The target is an HD-GYP domain-containing protein from Magnetospirillum moscoviense.

Target sequence: MNGTGYPFGWTAERIDTETRILTMCDIFQALCQIRPYRGRLPVDDVVAIMQTMVTAGELDPSIFRVVLANRTELYKIAIREGMEAG

Starting nanobody, numbered sequentially like the target: QVQLQESGGGLVQPGGSLRLSCAASGRSGYTVTLGWFRQAPGKGREFVASIEYPSGGTDYTDSVKGRFTISRDNAKNTMYLQMNNLKPEDTATYYCARLELIYTGGRYSFYLHWGQGTQVTVSS

Structure prediction before any mutation:
Amino acid sequence: MNGTGYPFGWTAERIDTETRILTMCDIFQALCQIRPYRGRLPVDDVVAIMQTMVTAGELDPSIFRVVLANRTELYKIAIREGMEAG
Amino acid sequence: QVQLQESGGGLVQPGGSLRLSCAASGRSGYTVTLGWFRQAPGKGREFVASIEYPSGGTDYTDSVKGRFTISRDNAKNTMYLQMNNLKPEDTATYYCARLELIYTGGRYSFYLHWGQGTQVTVSS
Repeated sequence: MNGTGYPFGWTAERIDTETRILTMCDIFQALCQIRPYRGRLPVDDVVAIMQTMVTAGELDPSIFRVVLANRTELYKIAIREGMEAG
Repeated sequence: QVQLQESGGGLVQPGGSLRLSCAASGRSGYTVTLGWFRQAPGKGREFVASIEYPSGGTDYTDSVKGRFTISRDNAKNTMYLQMNNLKPEDTATYYCARLELIYTGGRYSFYLHWGQGTQVTVSS
């Protein structure tokens, strides 16, 4: 694979990066969309839970910083404006 | 892995007070919310109160507002329900609930954990 001079496939680092981005987005969206008992979590609770995961080494801190910086816009997208039959 | 144990139930006269405790043991995931539900005989399980993690925001069903207070002690991994001015209508089995995000099988999933319940009886 390596050493052929032909750019096939992906490096392990690139694949890991894309996987880390997808994991971050999936967790953010799931936390934004769940209605635990009677309503959604506020965005500040969503990012606070994710911060504990970053501190534990389970989420990428650099990718999470992007989520933090854009949390209000990402939250609006994740909760999908529309009619919710409660 | 996480286990919930309620305590503090009992028999009390109308107007009395009780404090329920829910102690968590074990470790499995990232806590999303904590809550109390209750179930009277012949009825479904109904929401009583919740406390959001980590902000501490609370919510209550209308019939208990002003009388019940949910709280938590993170150092003891314990949630409380202070119940004041108890009424016969509060008679029920009370269950604590913990919603967690858990990594298992290569993915994150939500799990709702329940305690075994503690009986509260309000009678003269």

Every structure and binding outcome here is predicted by computer, not measured.

How does Thr31Tyr + Leu34Ile, in the binder's CDR1, compare with the starting design, which has no reliable pose to show what either residue touches? It falls short in predicted affinity. Its own pose is just as uncertain, so no contact explains why, and the start remains the incumbent.

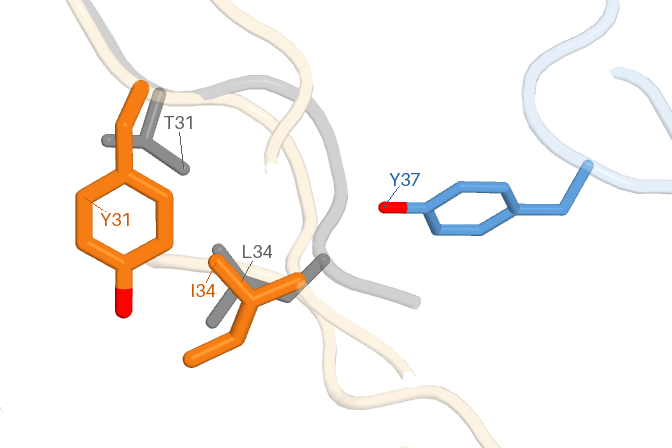
Thr31Tyr + Leu34Ile with target Tyr37, showing old side chains in gray, new ones in orange and target residues in blue. Here and below, any dashes link polar atoms that lie close in one sampled model; only those that persist from model to model count as bonds in the text.

Would Phe110Tyr, at a CDR3 position with no known partners yet, make a stronger or weaker binder? Weaker, by prediction. The swap adds only a hydroxyl, but without a settled pose we cannot say what that group meets.

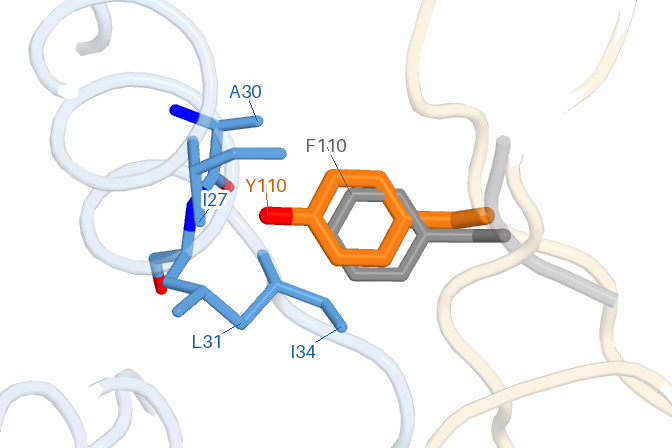
Phe110Tyr with target Ile27, Ala30, Leu31 and Ile34.

Would Thr33Trp + Asp59Phe, replacing unplaced polar residues in CDR1 and CDR2, give a firmer hold? No, the modelled hold is less firm. The added aromatic bulk brings no dependable pose.

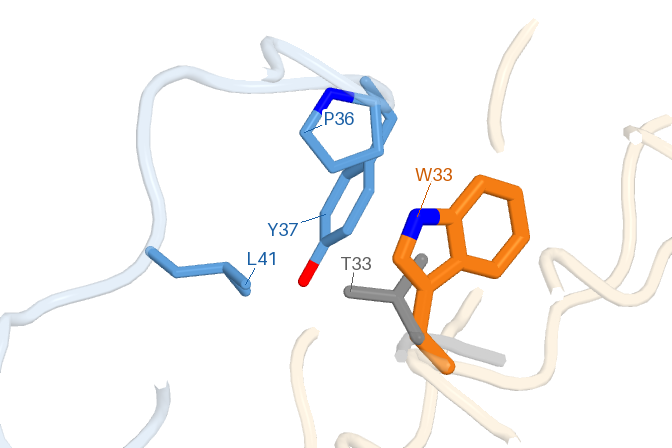
Thr33Trp with target Pro36, Tyr37 and Leu41.

What does Asp59Val + Phe110Tyr do, again with no trustworthy contacts to start from? It loosens the predicted interaction. The pose remains unresolved, and the cause with it.

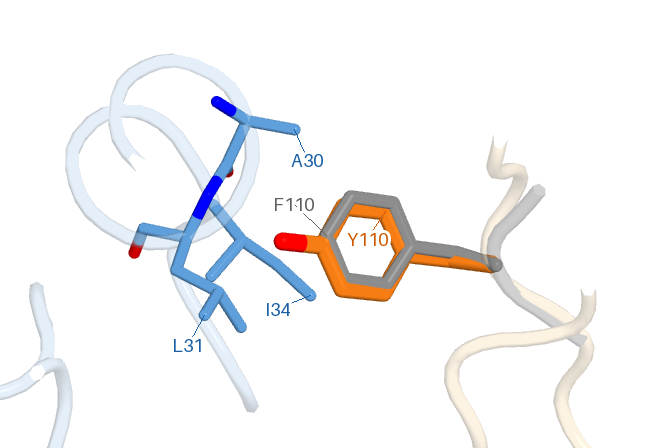
Phe110Tyr with target Ala30, Leu31 and Ile34.

How does Leu99Tyr compare, changing a CDR3 leucine whose partners are likewise unknown? It far outperforms the start in predicted affinity and becomes the incumbent. A well-defined pose appears, with binder Tyr99 against target Ile34, Pro36 and Tyr37 and a backbone hydrogen bond to Tyr37. The broad ring probably gives this target loop a surface to settle on, as aromatic rings often do for proline.

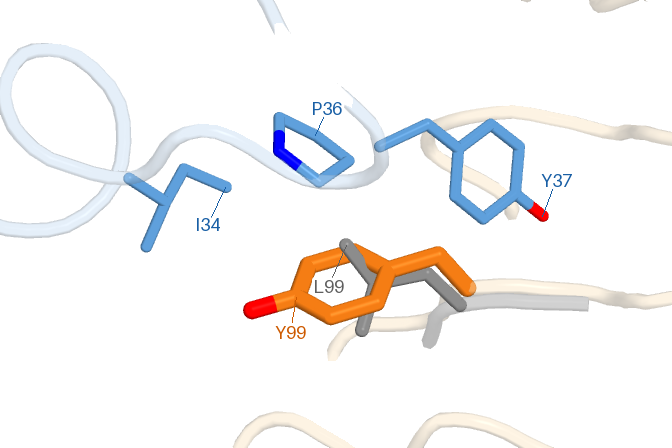
Leu99Tyr with target Ile34, Pro36 and Tyr37.

Is Leu34Ile + Leu112Val stronger or weaker, given that binder Leu34 grazes target Tyr37 and Leu112 rests against it? It is predicted to be weaker. Position 34 still only grazes the ring, while Val112 has no lasting contact. Binder Tyr108 gains target Met53, but binder Tyr103 leaves target Ile27, Met53 and Glu58. Valine may be too short, though the swaps cannot be judged separately.

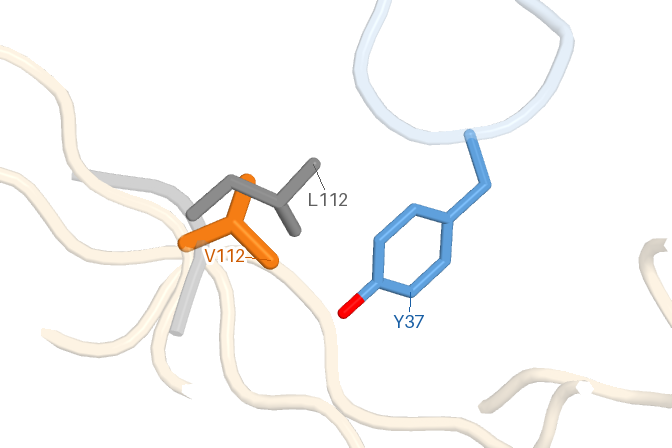
Leu112Val with target Tyr37.

Would Pro54His, at a CDR2 proline lying on target Ala48 and Ile49, hold more firmly? No, the computed hold is about the same, and the incumbent stays. Histidine covers the same residues. Elsewhere, binder Tyr108 picks up target Met53 and Glu58 as binder Tyr103 loses its contacts, so gains and losses may cancel.

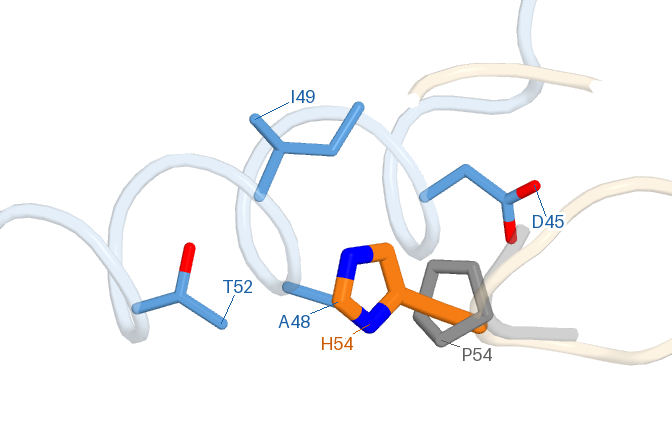
Pro54His with target Asp45, Ala48, Ile49 and Thr52.

What does Arg98Pro + Phe110Tyr do, where binder Arg98 brushes target Tyr37 and Phe110 sits on target Ala30, Leu31 and Ile34? It greatly loosens the modelled interaction. Pro98 makes no stable contact, and Tyr110 hydrogen-bonds to the backbone of target Leu31. The pose moves, forming new bonds to target Arg35 and Arg38 but giving up CDR1 contacts with target Tyr37, Leu41 and Thr52. Either a backbone constrained by proline or a hydroxyl on a nonpolar patch could be responsible.

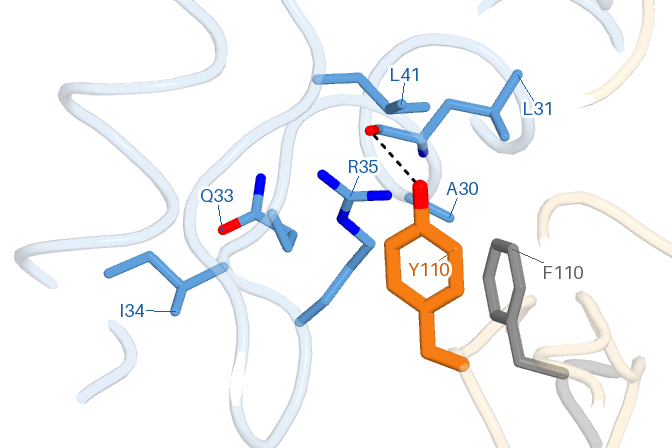
Phe110Tyr with target Ala30, Leu31, Ile34 and Arg35.

How does Gly35Asn + Tyr108Leu compare, when binder Gly35 skims target Tyr37 and Tyr108 covers target Asp26, Ile27 and Ala30? Its predicted affinity falls far short. Leu108 keeps only Ile27. Asn35 gains nothing, while binder Thr33 loses target Tyr37 and binder Tyr30 loses target Thr52. Both the missing ring and crowding at the former glycine are plausible causes.

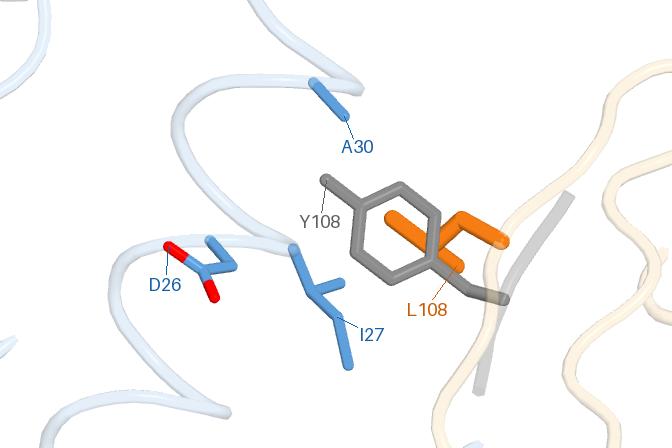
Tyr108Leu with target Asp26, Ile27 and Ala30.

Is Pro54His + Tyr108His stronger or weaker, replacing the proline on target Ala48 and Ile49 and the tyrosine on target Asp26, Ile27 and Ala30? Stronger, in the prediction, and it becomes the incumbent. His54 keeps the proline's partners, and His108 lies on Ile27 and Ala30. Since Pro54His alone changed little, the gain probably comes from His108 or the pairing. A compact polar ring may suit a patch bordered by an acid, though the contacts show no obvious gain.

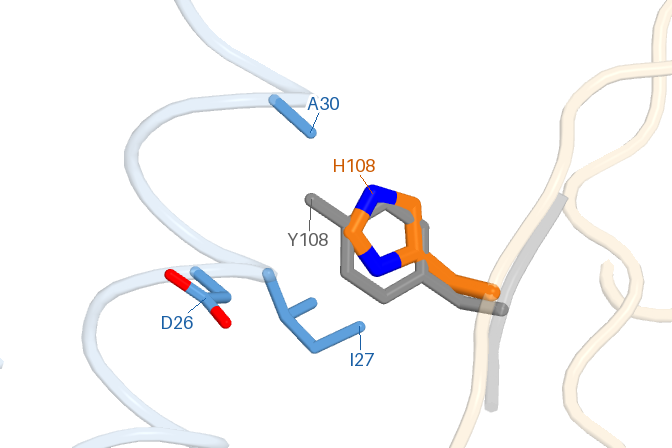
Tyr108His with target Asp26, Ile27 and Ala30.

Would Ser55His + Leu101Asp grip more firmly, given that binder Ser55 hydrogen-bonds to target Asp45 and Leu101 nestles against target Leu31 and Met53? No, far less firmly in the model, and the pose becomes unreliable. Burying a charge among nonpolar side chains is costly, and histidine may not fit where serine bonded, so either swap could do the damage.

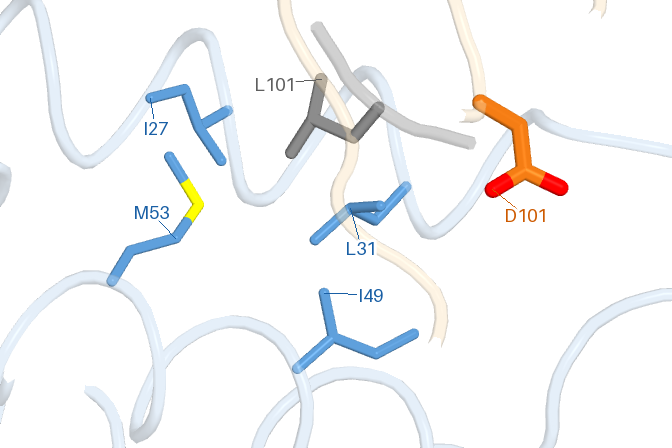
Leu101Asp with target Ile27, Leu31, Ile49 and Met53.

What does Phe110Leu do to the binder's hold on target Ala30, Leu31 and Ile34? It sharply loosens the predicted interaction. Leucine keeps Ala30 and Leu31 but trades Ile34 for Arg35, and despite some new packing elsewhere, CDR1 loses contacts with target Pro36, Leu41 and Glu58. This swap stands alone, so being hydrophobic seems insufficient here. The flat phenyl ring probably helps seat the whole binder.

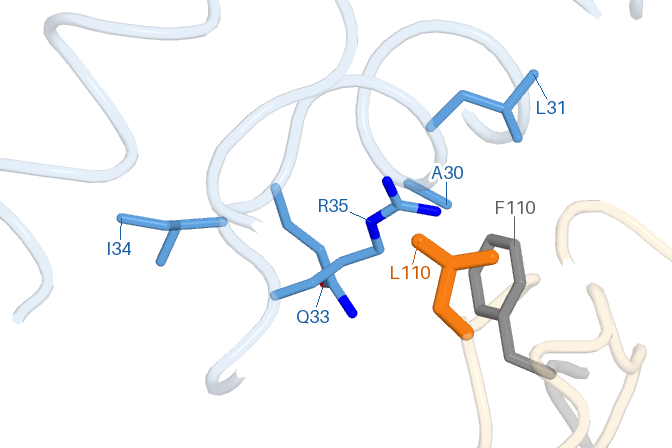
Phe110Leu with target Ala30, Leu31, Ile34 and Arg35.

How does Ser50Glu + Glu52Arg compare, when in CDR2 Ser50 touches target Tyr37 and Glu52 presses against target Asp45? It outperforms the incumbent in computed affinity and takes its place. Glu50 stays on Tyr37, while Arg52 forms a salt bridge with Asp45 and lies along target Leu41 and Pro42. Turning repulsion between acids into attraction is the likely benefit, although the swaps arrive together and binder Tyr99 loses its backbone bond to Tyr37.

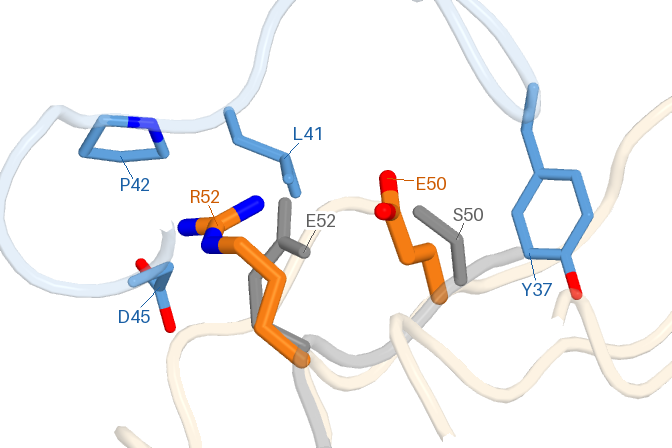
Ser50Glu + Glu52Arg with target Tyr37, Leu41, Pro42 and Asp45.

Is Arg52Val + Tyr99Leu stronger or weaker, replacing the arginine paired with target Asp45 and the ring on target Ile34, Pro36 and Tyr37? The prediction is weaker. The binder shifts, putting Val52 on target Ile49 and Leu99 on target Arg35. Binder Glu50 finds salt bridges to target Arg35 and Arg38, but these apparently cannot repay the loss of the old partners and of CDR1 contacts.

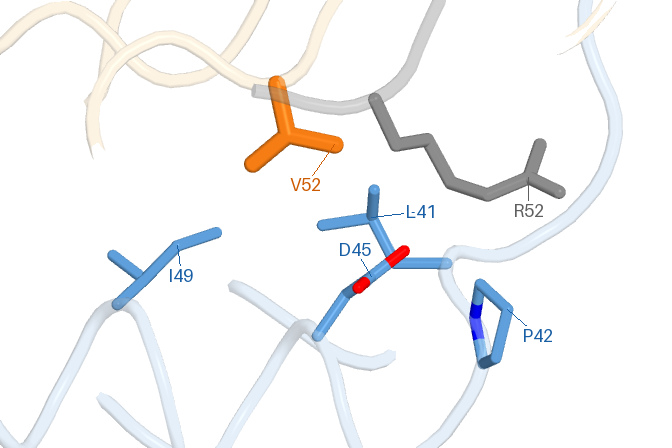
Arg52Val with target Leu41, Pro42, Asp45 and Ile49.

Would Leu34Pro + Tyr99Thr hold more firmly, with binder Leu34 at the edge of target Tyr37 and Tyr99 spread over that loop? No, it is expected to hold less firmly. Pro34 remains marginal, and Thr99 hydrogen-bonds to Tyr37 without the ring's packing. Binder Ala97 loses Tyr37, and binder Asp59 loses its salt bridge to target Arg38. Hydrogen bonds seem a poor substitute for the ring, though proline may also disturb the fold.

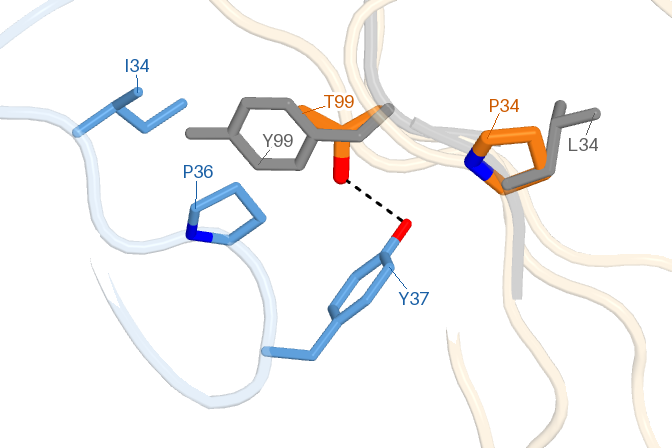
Leu34Pro + Tyr99Thr with target Ile34, Pro36 and Tyr37.

What does Leu34Val + Arg52Gly do, when binder Leu34 hardly reaches target Tyr37 and Arg52 engages target Leu41, Pro42 and Asp45? It loosens the modelled interaction. Val34 is as peripheral as leucine, and Gly52 merely brushes Asp45. Losing the arginine's charge and reach is the simplest explanation, but every design that alters binder Leu34 has also lost ground.

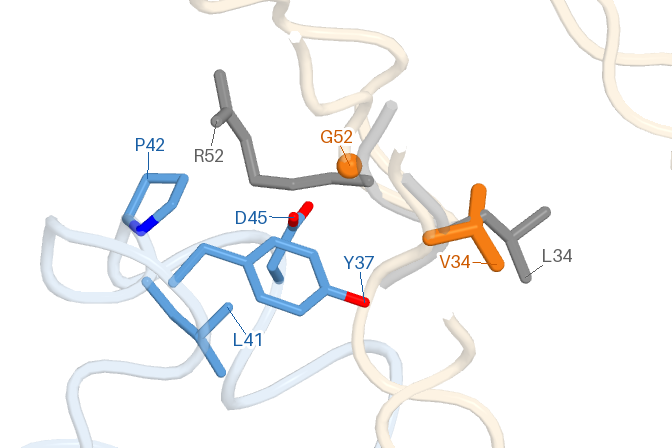
Leu34Val + Arg52Gly with target Tyr37, Leu41, Pro42 and Asp45.

How does Glu50Gly compare, removing a binder side chain that leans on target Tyr37? It closely matches the incumbent in predicted affinity, and Glu50 is kept. Glycine scarcely reaches Tyr37, yet little is lost, which suggests that Arg52 supplied most of the gain from Ser50Glu + Glu52Arg.

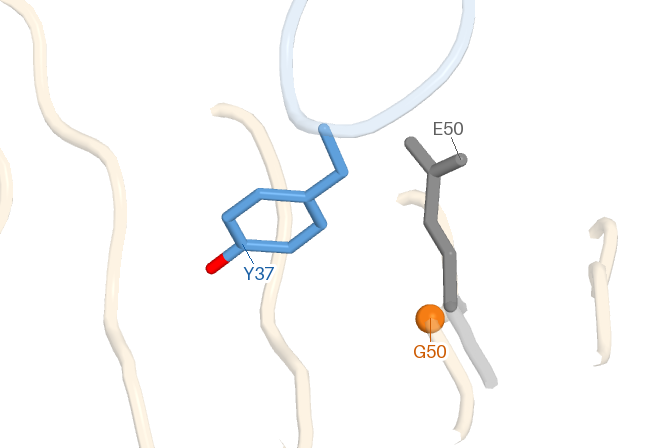
Glu50Gly with target Tyr37.

Is Ser55Ala + Tyr103Ser stronger or weaker, given that binder Ser55 bonds to target Asp45 and Tyr103 lies across target Ile27, Met53 and Glu58? Much weaker, by prediction. Ala55 loses the hydrogen bonds, Ser103 keeps no regular contact, and binder Thr33 leaves target Pro36 and Tyr37. New salt bridges from binder Glu50 do not rescue it. Both the hydroxyl and the ring may matter, in unknown shares.

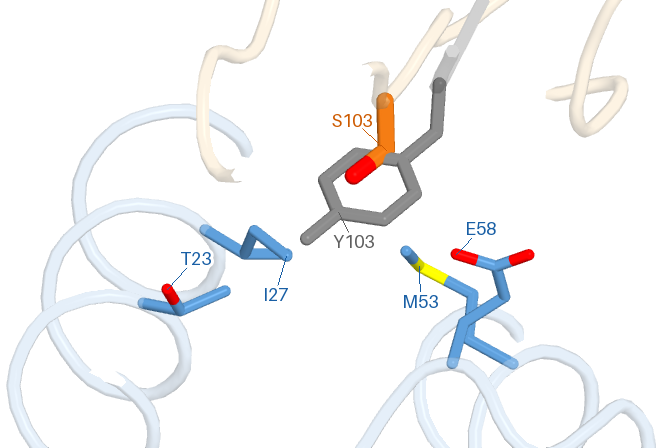
Tyr103Ser with target Thr23, Ile27, Met53 and Glu58.

Would Gly35Glu, at the binder glycine that just reaches target Tyr37, give a firmer hold? No, the computed hold is less firm. Glu35 makes a salt bridge with target Arg38, but binder Thr33 loses its packing on target Pro36 and Tyr37 and its backbone bond to Tyr37. Thr33 also lost Tyr37 in the design carrying Asn35, so a side chain here probably crowds the target loop.

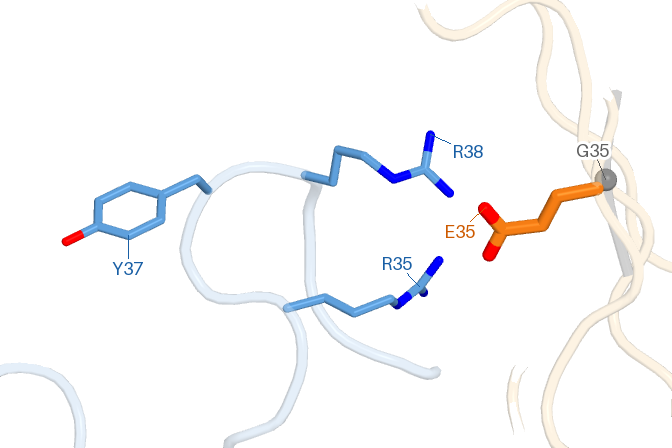
Gly35Glu with target Arg35, Tyr37 and Arg38.

The best design overall carries Ser50Glu + Glu52Arg + Pro54His + Leu99Tyr + Tyr108His. It has a confidently modelled interface and is predicted to bind far better than the start.

Final sequence: QVQLQESGGGLVQPGGSLRLSCAASGRSGYTVTLGWFRQAPGKGREFVAEIRYHSGGTDYTDSVKGRFTISRDNAKNTMYLQMNNLKPEDTATYYCARYELIYTGGRHSFYLHWGQGTQVTVSS

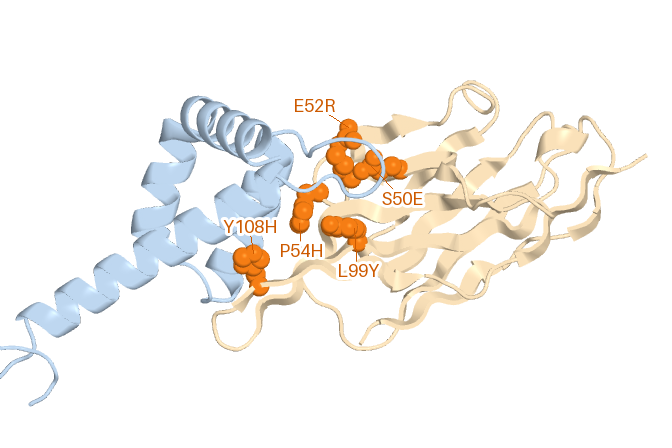
The final complex, with the target pale blue, the binder pale orange and side chains that differ from the start as orange spheres.

So what does this target want? The predictions favor enclosing its loop around Tyr37, with an aromatic ring at binder position 99 and room left by binder Gly35. Binder Thr33 and Ala97 make backbone hydrogen bonds to Tyr37, binder Phe37, Phe47 and Leu112 pack around it, and binder Asp59 pairs with neighboring target Arg38.

On the target's helical surface, they favor Phe110 against target Ala30, Leu31 and Ile34, nonpolar Leu101 against target Leu31 and Met53, and tyrosines at binder positions 30 and 103 near target Met53 and Glu58. At the edge, binder His108 hydrogen-bonds to target Asp26 in the final model. Target Asp45 appears best met by a long positive side chain at binder position 52 and a small hydrogen-bond donor at 55. Binder positions 50 and 54 look more tolerant.

The predictions argue against an acid facing target Asp45, a charge in the nonpolar patch, smaller side chains at binder positions 99, 103 and 110, and new salt bridges bought at the cost of CDR1's hold on the target.